Client: The target is a DUF3168 domain-containing protein from an unclassified Methylopila, possibly just one domain of it: MSAELALQRHVVAALRSAPGVTSLVPATNIADEHGRPERFPAIRLGESASFPADLDESFHDLVSFDVVVWSASAGTGEAKTIAAAIRAALPVGIWRVPGLRHCRAKIAGQHVTRDAAKDTVRAVVAFDVVAQS

The starting nanobody is: QVQLVESGGGLVQAGGSLRLSCAASGFTLSFRTPRWYRQAPGKEREWVAAIMSLSGRTYYADSVKGRFTISRDNAKNTVYLQMNSLKPEDTAVYYCNVKASFSPDSGSYYWGQGTQVTVSA

Co-folded model of the target and the binder:
């Protein structure tokens, strides 16, 4: 199992089991599906990518992925609130991920955009994880 | 029919600049994470740069960090690699790719045909 797949499974499971998240977004609307959801609010994952770690770190990959919040609220408040809950459920530091020996995660950034034509808001929380398998 | 086509390669003096393009057809780049690779003669293909699908964050190999910039234009369905301060060591065929599937364990990629970059001393 790749580090990307192991991390994807871990992230979905962690978000689906976090009461701070599921009180805002039903667990059935938290998935690794791509594109615009049919129901709002939703949490989706963007495509992940792996890169080799520098030559000093044997058996490590840098895995980058984005967690996207979709909101149909009039303002950005719902998306921002859900993004904060995601950060609380996926804290920076050491993650215990089945199938991986060592994972250190950080938040690489966050931004919020509004699509007025589609009456939606997206919040993207970007993660970088150094993983050893 | 899925296709990636690189262009913009050529011969350039050391210290010069080139801008490579990777045009996608048959699929939309907006939810994909395109990557640049390069392969010099007799060497293994090495990763150069990537740009994340949603966040737009960019990542670079140490050998090109600070000199190369990856970007994309989703309206043109195209990814770019701006290469500045070129060195003879940058001489290679440059390829773009994307994963063929959104599944992390697929292992399948779409590759372009490559574009030659030659940097003379």
């Amino acid at each position: 199992m790749s580090a990307e797949l192991a991390l994807q499974r871990h992230v979905v499971a962690a978000l689906r089991s976090a009461p701070g998240v599921t009180s805002l977004v039903p667990a059935t609307n938290i998935a690794d599906e791509h594109g615009r959801p049919e129901r709002f609010p939703a949490i989706r994952l963007g495509e992940s990518a792996s890169f080799p770690a520098d030559l000093d770190e044997s058996f490590h990959d840098l895995v980058s992925f984005d967690v996207v919040v979709w909101s149909a609220s009039a303002g950005t408040g719902e998306a921002k609130t859900i993004a904060a809950a995601i950060r609380a459920a996926l804290p920076v530091g050491i993650w215990r991920v089945p199938g991986l020996r060592h994972c250190r995660a950080k938040i690489a950034g966050q931004h919020v955009t509004r699509d007025a034509a589609k009456d939606t808001v997206r919040a993207v929380v970007a993660f970088d994880v150094v993983a050893q398998s | 029919q899925v296709q990636l086509v690189e262009s913009g390669g050529g011969l350039v003096q050391a210290g010069g600049s080139l801008r490579l393009s990777c045009a996608a057809s048959g699929f939309t780049l907006s939810f994909r994470t395109p990557r640049w690779y390069r392969q010099a003669p007799g060497k293994e293909r090495e990763w150069v740069a990537a740009i994340m699908s949603l966040s737009g964050r960019t990542y670079y190999a140490d050998s090109v960090k600070g000199r190369f910039t990856i970007s994309r234009d989703n309206a043109k369905n195209t990814v770019y690699l701006q290469m500045n301060s070129l060195k003879p060591e940058d001489t290679a065929v440059y390829y773009c790719n994307v994963k063929a599937s959104f599944s992390p364990d697929s292992g399948s990629y779409y590759w372009g045909q490559g574009t030659q970059v030659t940097v003379s001393a």

Consultant: All the structures and binding effects we discuss are predicted by computation, not measured in a laboratory.

Client: Numbering each chain sequentially, the first mutation is F31E in the binder's CDR1, where F31 rests against the target's loop residue G35. What happens?

Consultant: It is expected to help, and this design becomes the current lead. E31 only grazes the target's H34 and E47, and binder K99 stops packing against E47, so the contacts don't explain the gain. Perhaps this peripheral spot suits a polar side chain.

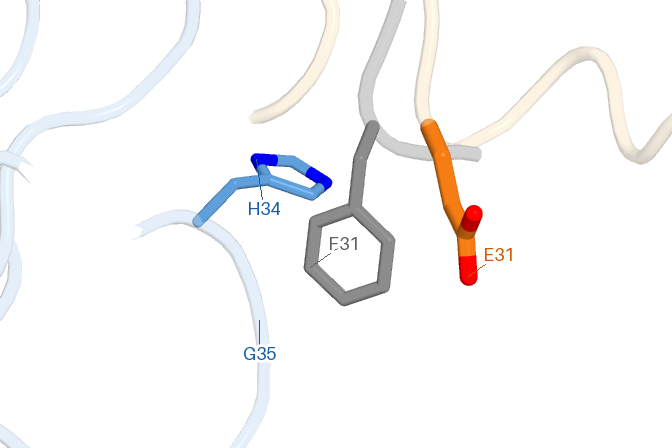
F31E near target H34 and G35, with the old side chain in gray, the new one in orange and target residues in blue. Throughout, dashed lines are the polar contacts of just the one model drawn; a bond that most other predictions lack is treated as absent in the text.

Client: In CDR2, S55 hydrogen-bonds to the target's strand residue D66 through both backbone and side chain. What about S55T?

Consultant: Predicted binding hardly changes, so the lead keeps serine. T55 gives up both bonds and leans on target H111, while binder L54 loses touch with target V124. The new packing may offset those losses.

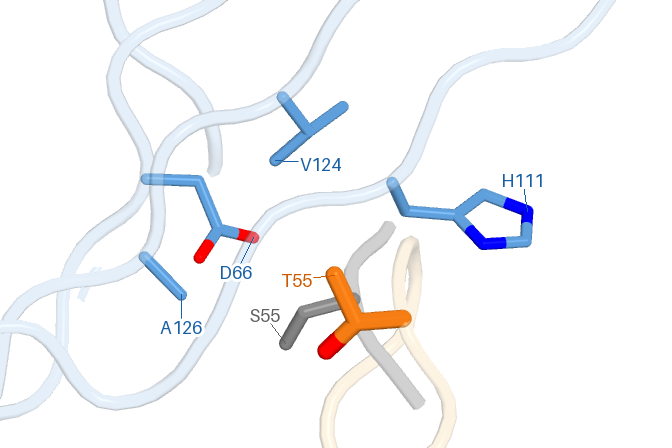
S55T with target D66, H111, V124 and A126.

Client: Next are M52L and P104W together. CDR2's M52 lies against target A49 and S64, and CDR3's P104 against the helix residues E4, L5 and Q8.

Consultant: The pair is expected to hurt and is dropped. L52 keeps only S64. W104 reaches target E4, L7, Q8, L45, S48 and F65 and bonds to the G46 backbone, but binder S55 loses a bond to D66. The bulky ring may shift the binder, though either mutation could be responsible.

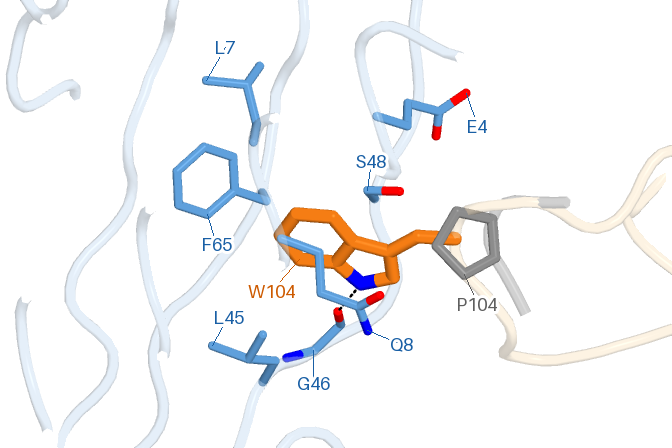
P104W with target E4, L7, Q8, L45, G46, S48 and F65.

Client: What does T33H do? This CDR1 threonine hydrogen-bonds to the target's loop residue E47 with its backbone and side chain.

Consultant: It is expected to hurt badly, and T33 stays. No reliable bound arrangement emerges, so there are no new contacts to interpret. A small hydroxyl-bearing residue probably fits against this loop where a larger one cannot.

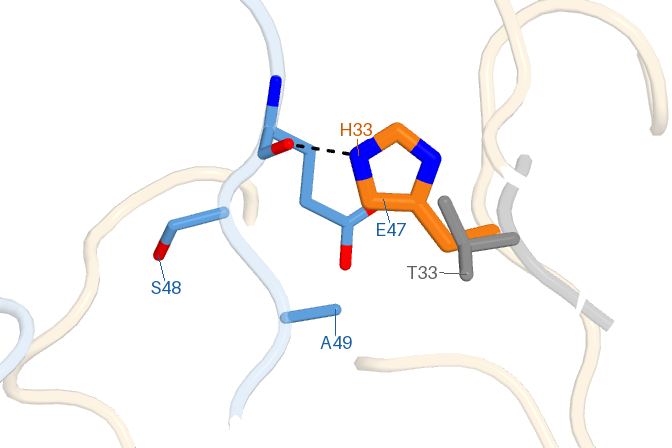
T33H with target E47, S48 and A49.

Client: CDR2's L54 touches V68 and V124 on the target's strands. How does L54Y fare?

Consultant: This one is expected to help, and it joins F31E in the current lead. Y54 keeps both valines, adds packing on target G46 and D66, and bonds to D66 through its backbone. Elsewhere, binder K99 regains E47 and binder D105 bonds to target S2. A broad ring likely covers this patch more fully than leucine does.

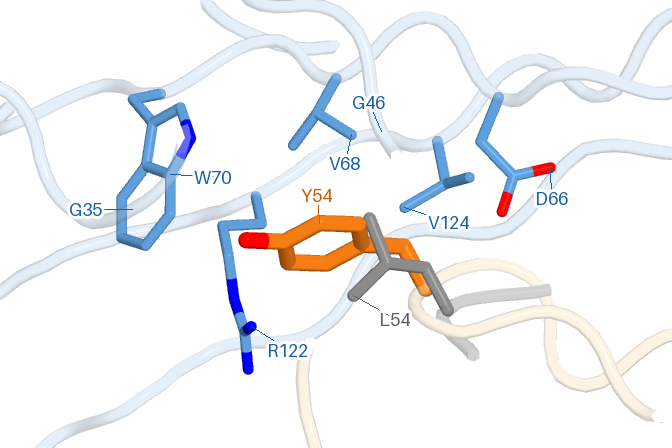
L54Y with target G46, D66, V68, V124 and their neighbors.

Client: And F102Y, in CDR3, where the phenylalanine sits against the target's loop residue H34?

Consultant: I expect no real difference, so F102 remains. Tyrosine makes the same contact with H34, and its hydroxyl finds no evident partner.

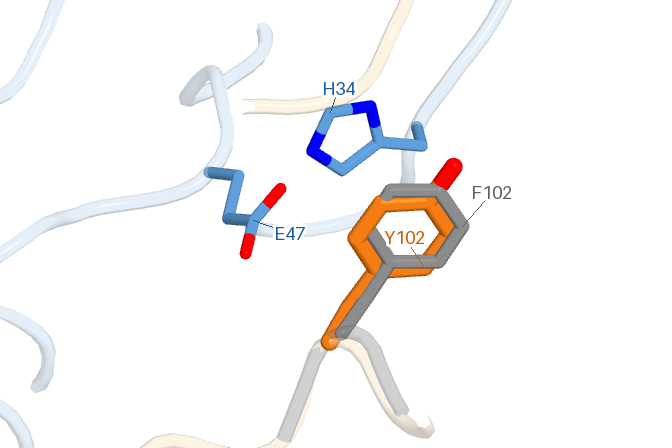
F102Y with target H34 and E47.

Client: Suppose we combine R32K and S55V. CDR1's R32 only brushes target E47, while S55 has its bonds to D66.

Consultant: Together they are expected to hurt severely, and neither is kept. K32 forms a salt bridge with E47, and binder R57 forms one with D66. However, V55 trades its D66 bonds for contact with target V124, and binder Y54 pulls away from G46 and D66. Threonine lost the same serine bonds harmlessly, so the wider disturbance of CDR2 may matter more. This design cannot separate the two mutations.

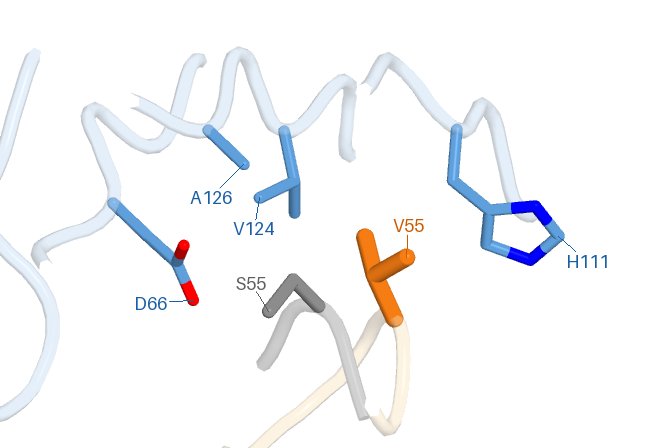
S55V with target D66, H111, V124 and A126.

Client: What if F102, with its ring against target H34, is mutated by F102N?

Consultant: The expected effect is neutral, and the lead is unchanged. N102 still touches H34 and adds a hydrogen bond to it, while binder R35 picks up a salt bridge with target E47 and a bond to the S48 backbone. Polar contacts seem able to stand in for the ring without bettering it.

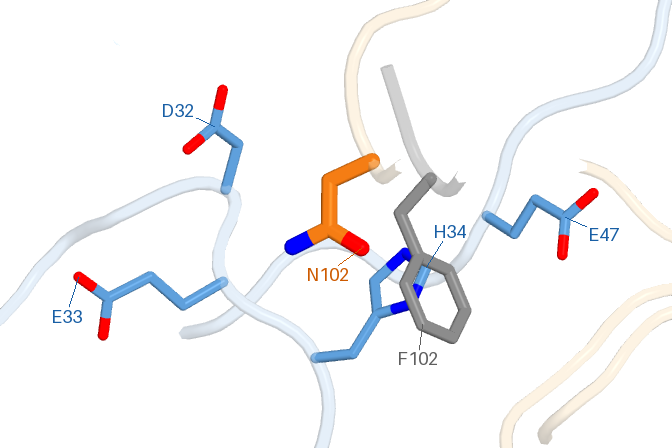
F102N with target D32, E33, H34 and E47.

Client: Now R32K comes with S53P. R32 is at the fringe of target E47, and CDR2's S53 only skims G46, E47 and D66.

Consultant: The combination is expected to help, and both mutations enter the current lead. K32 packs against E47 and forms a salt bridge with it, and binder T33 gains a bond to E47, although K99 lets go of E47 and the S48 backbone. P53 makes little contact. Lysine may pair more neatly with the glutamate, and proline may stiffen CDR2, but neither can be credited alone.

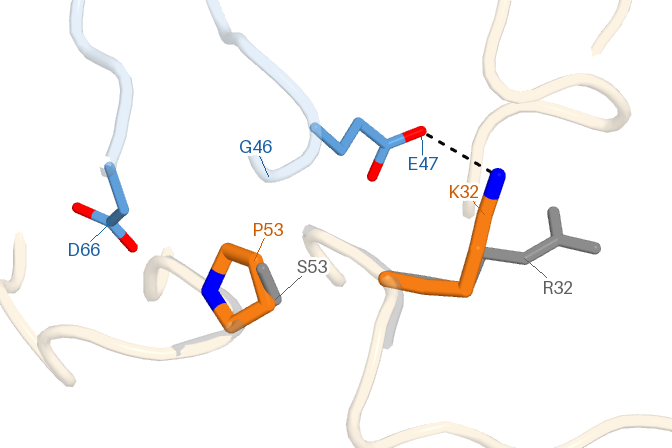
S53P and R32K with target G46, E47 and D66.

Client: How about R35Y with Y54V? The binder's R35 lightly touches target S48, A49 and S50. Y54 covers G46, D66, V68 and V124, with a backbone bond to D66.

Consultant: That design is expected to hurt, so it is set aside. Y35 gains packing on target A49 and F51, but V54 loses G46 and the backbone bond. A small side chain underfilling the patch would agree with tyrosine's advantage over leucine, although Y35 may contribute too.

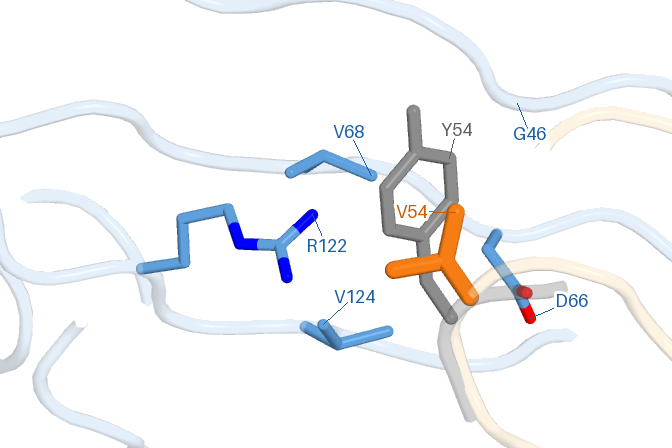
Y54V with target G46, D66, V68, R122 and V124.

Client: Take S55Y plus F102P. S55 is bonded to target D66, and F102 now contacts both H34 and E47.

Consultant: These are expected to hurt a great deal, and the lead stands. Y55 swaps the D66 bonds for contact with target H111, and P102 retains only H34. Binder K32 loses its hold on E47, and Y54 loses G46, though R57 gains a salt bridge to D66. A big ring beside D66, a constrained CDR3, or both could be unsettling the interface.

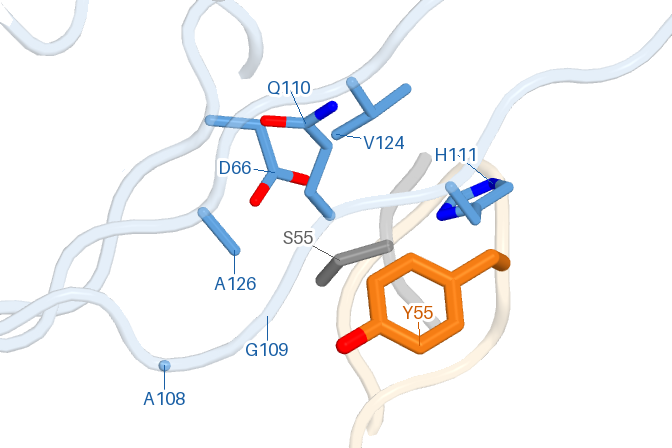
S55Y with target D66, H111, V124, A126 and nearby residues.

Client: What comes of R35I alone, given the arginine's faint contact with target S48, A49 and S50?

Consultant: It is predicted to neither help nor hurt, and is not adopted. I35 just reaches target F51. Binder K99 recovers E47 and S48, while binder W47 and M52 lose target P52 and A49, respectively. Those shifts may cancel out.

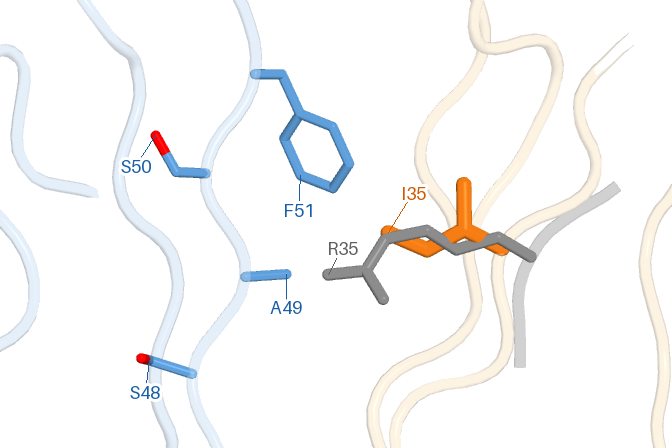
R35I with target S48, A49, S50 and F51.

Client: Then there is R57H with K99H. CDR2's R57 packs against target A108 and bonds to its backbone, and CDR3's K99 has a salt bridge to E4 on the helix.

Consultant: Expect the two to hurt; the original residues stay. H57 keeps the packing without the bond, and H99 loses the salt bridge, merely grazing target E47. Histidine is shorter and mostly uncharged, so it is probably a poor partner for E4, but the cost cannot be assigned to one mutation.

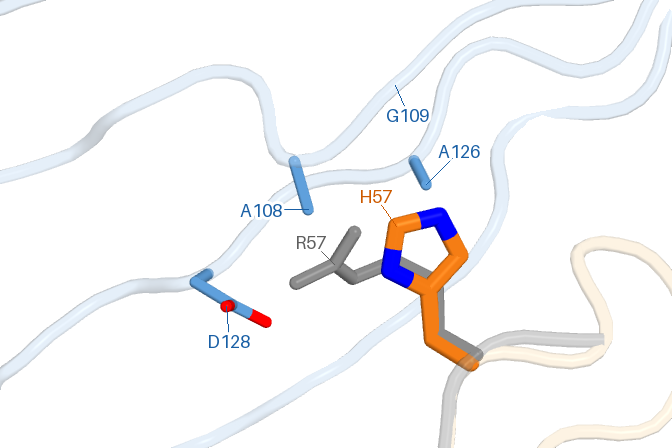
R57H with target A108, G109, A126 and D128.

Client: Y54F removes the hydroxyl from the ring lying over target G46, D66, V68 and V124. What is the prediction?

Consultant: Binding is expected to stay about level, and the lead keeps tyrosine. F54 preserves all that packing and the backbone bond to D66, and binder E31 adds a bond to the target's G35 backbone. This suggests that the ring is what counts here.

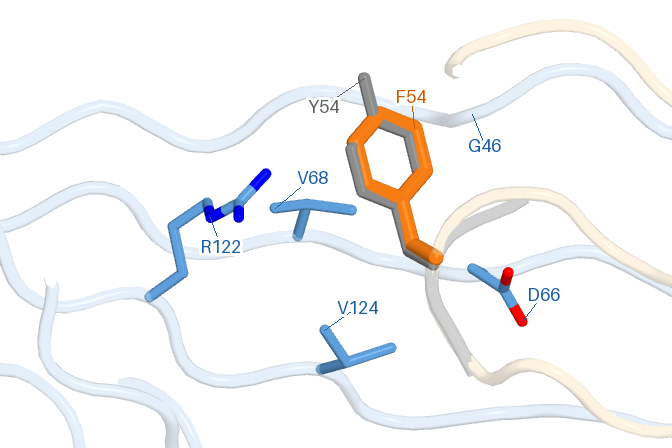
Y54F with target G46, D66, V68, R122 and V124.

Client: CDR2's Y59 lies across the target's strand residues F51, L62, S64 and D128, hydrogen-bonding to the last two. What does Y59D do?

Consultant: It is expected to hurt substantially and is discarded. D59 holds on to F51 alone, and binder R57 loses its bond to the A108 backbone. Aspartate is likely too short to span this surface, and its negative charge may be unwelcome near D128.

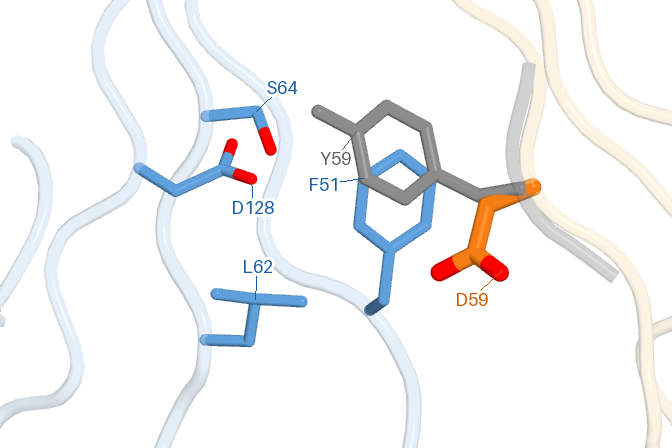
Y59D with target F51, L62, S64 and D128.

Client: And R35T, at the binder position that brushes target S48, A49 and S50?

Consultant: No meaningful change is expected, so arginine stays. T35 has no lasting contact with the target, while binder E31 and K99 bond to the backbones of target G35 and S48. As with isoleucine, it appears that little depends on the arginine.

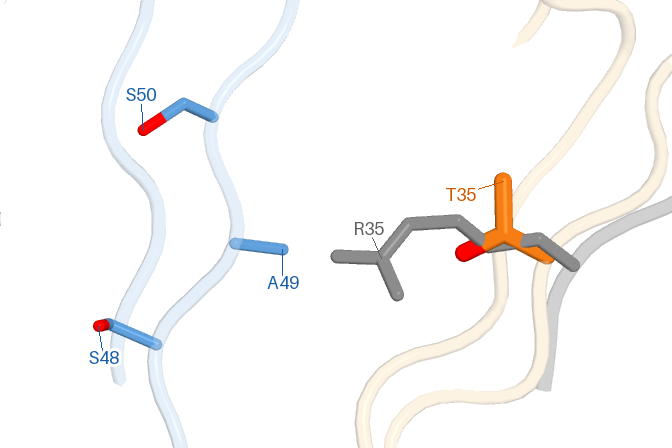
R35T with target S48, A49 and S50.

Client: What about R57L by itself, replacing the residue that packs on target A108 and bonds to its backbone?

Consultant: Predicted binding is much the same, and the lead retains R57. Leucine keeps the packing and loses the bond, which therefore seems dispensable. That points toward K99H as the trouble in the double histidine design, though histidine at 57 need not behave like leucine.

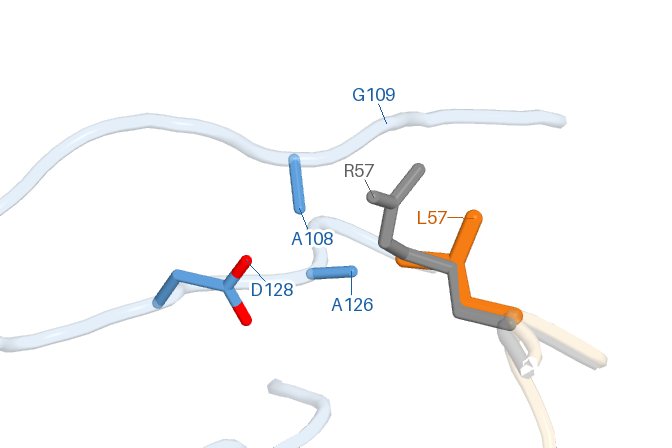
R57L with target A108, G109, A126 and D128.

Client: T33R puts a positive charge where threonine makes its hydrogen bonds to target E47. How does that turn out?

Consultant: The mutation is expected to hurt heavily and is not kept. As with histidine, the binder finds no dependable placement on the target. The likely reason is that this site needs a compact side chain, even when a larger one offers a complementary charge.

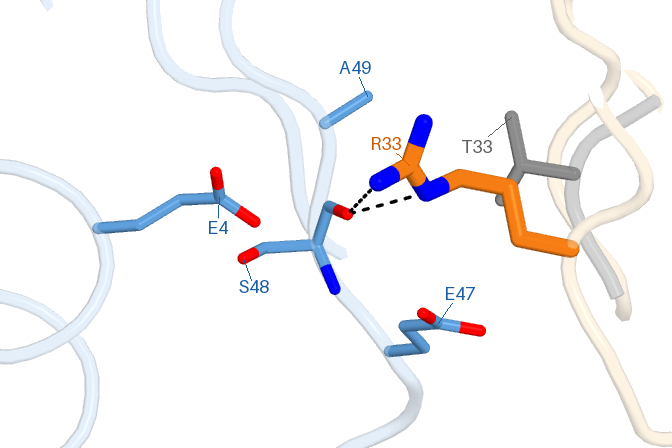
T33R with target E4, E47, S48 and A49.

Client: Which design is best overall?

Consultant: The one carrying F31E, R32K, S53P and L54Y. It is predicted to bind far better than the starting nanobody, with a confidently modelled interface. Its sequence is: QVQLVESGGGLVQAGGSLRLSCAASGFTLSEKTPRWYRQAPGKEREWVAAIMPYSGRTYYADSVKGRFTISRDNAKNTVYLQMNSLKPEDTAVYYCNVKASFSPDSGSYYWGQGTQVTVSA

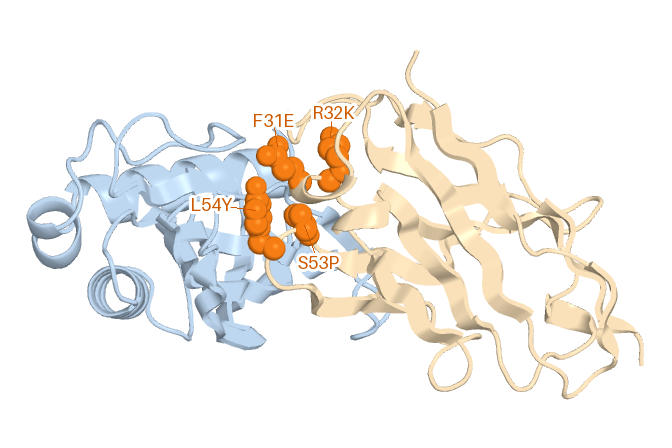
The final complex, with the target in pale blue, the binder in pale orange and side chains that differ from the start as orange spheres.

Client: So what does this target want from a binder?

Consultant: On the target's strands, the predictions favor two aromatic anchors: tyrosine or phenylalanine at binder position 54 over V68 and V124, and Y59 spanning F51 to D128. Beside them, binder S55 bonds to D66, with threonine tolerated. At the target's E47 loop, they favor a compact T33, along with K32 and P53 as a pair, and glutamate over phenylalanine at 31. Against the helix, the best design keeps K99 paired with E4 and P104 packed alongside. Binder positions 35, 57 and 102 accept some variety, with no predicted gain.

The predictions argue most clearly against large residues at 33 and aspartate at 59. Valine or tyrosine at 55, valine at 54, histidine at 99 and tryptophan at 104 also deserve caution, although each appears only alongside another mutation. An extra contact is not enough by itself: the predictions favor changes that also leave the binder seated against D66 and E47.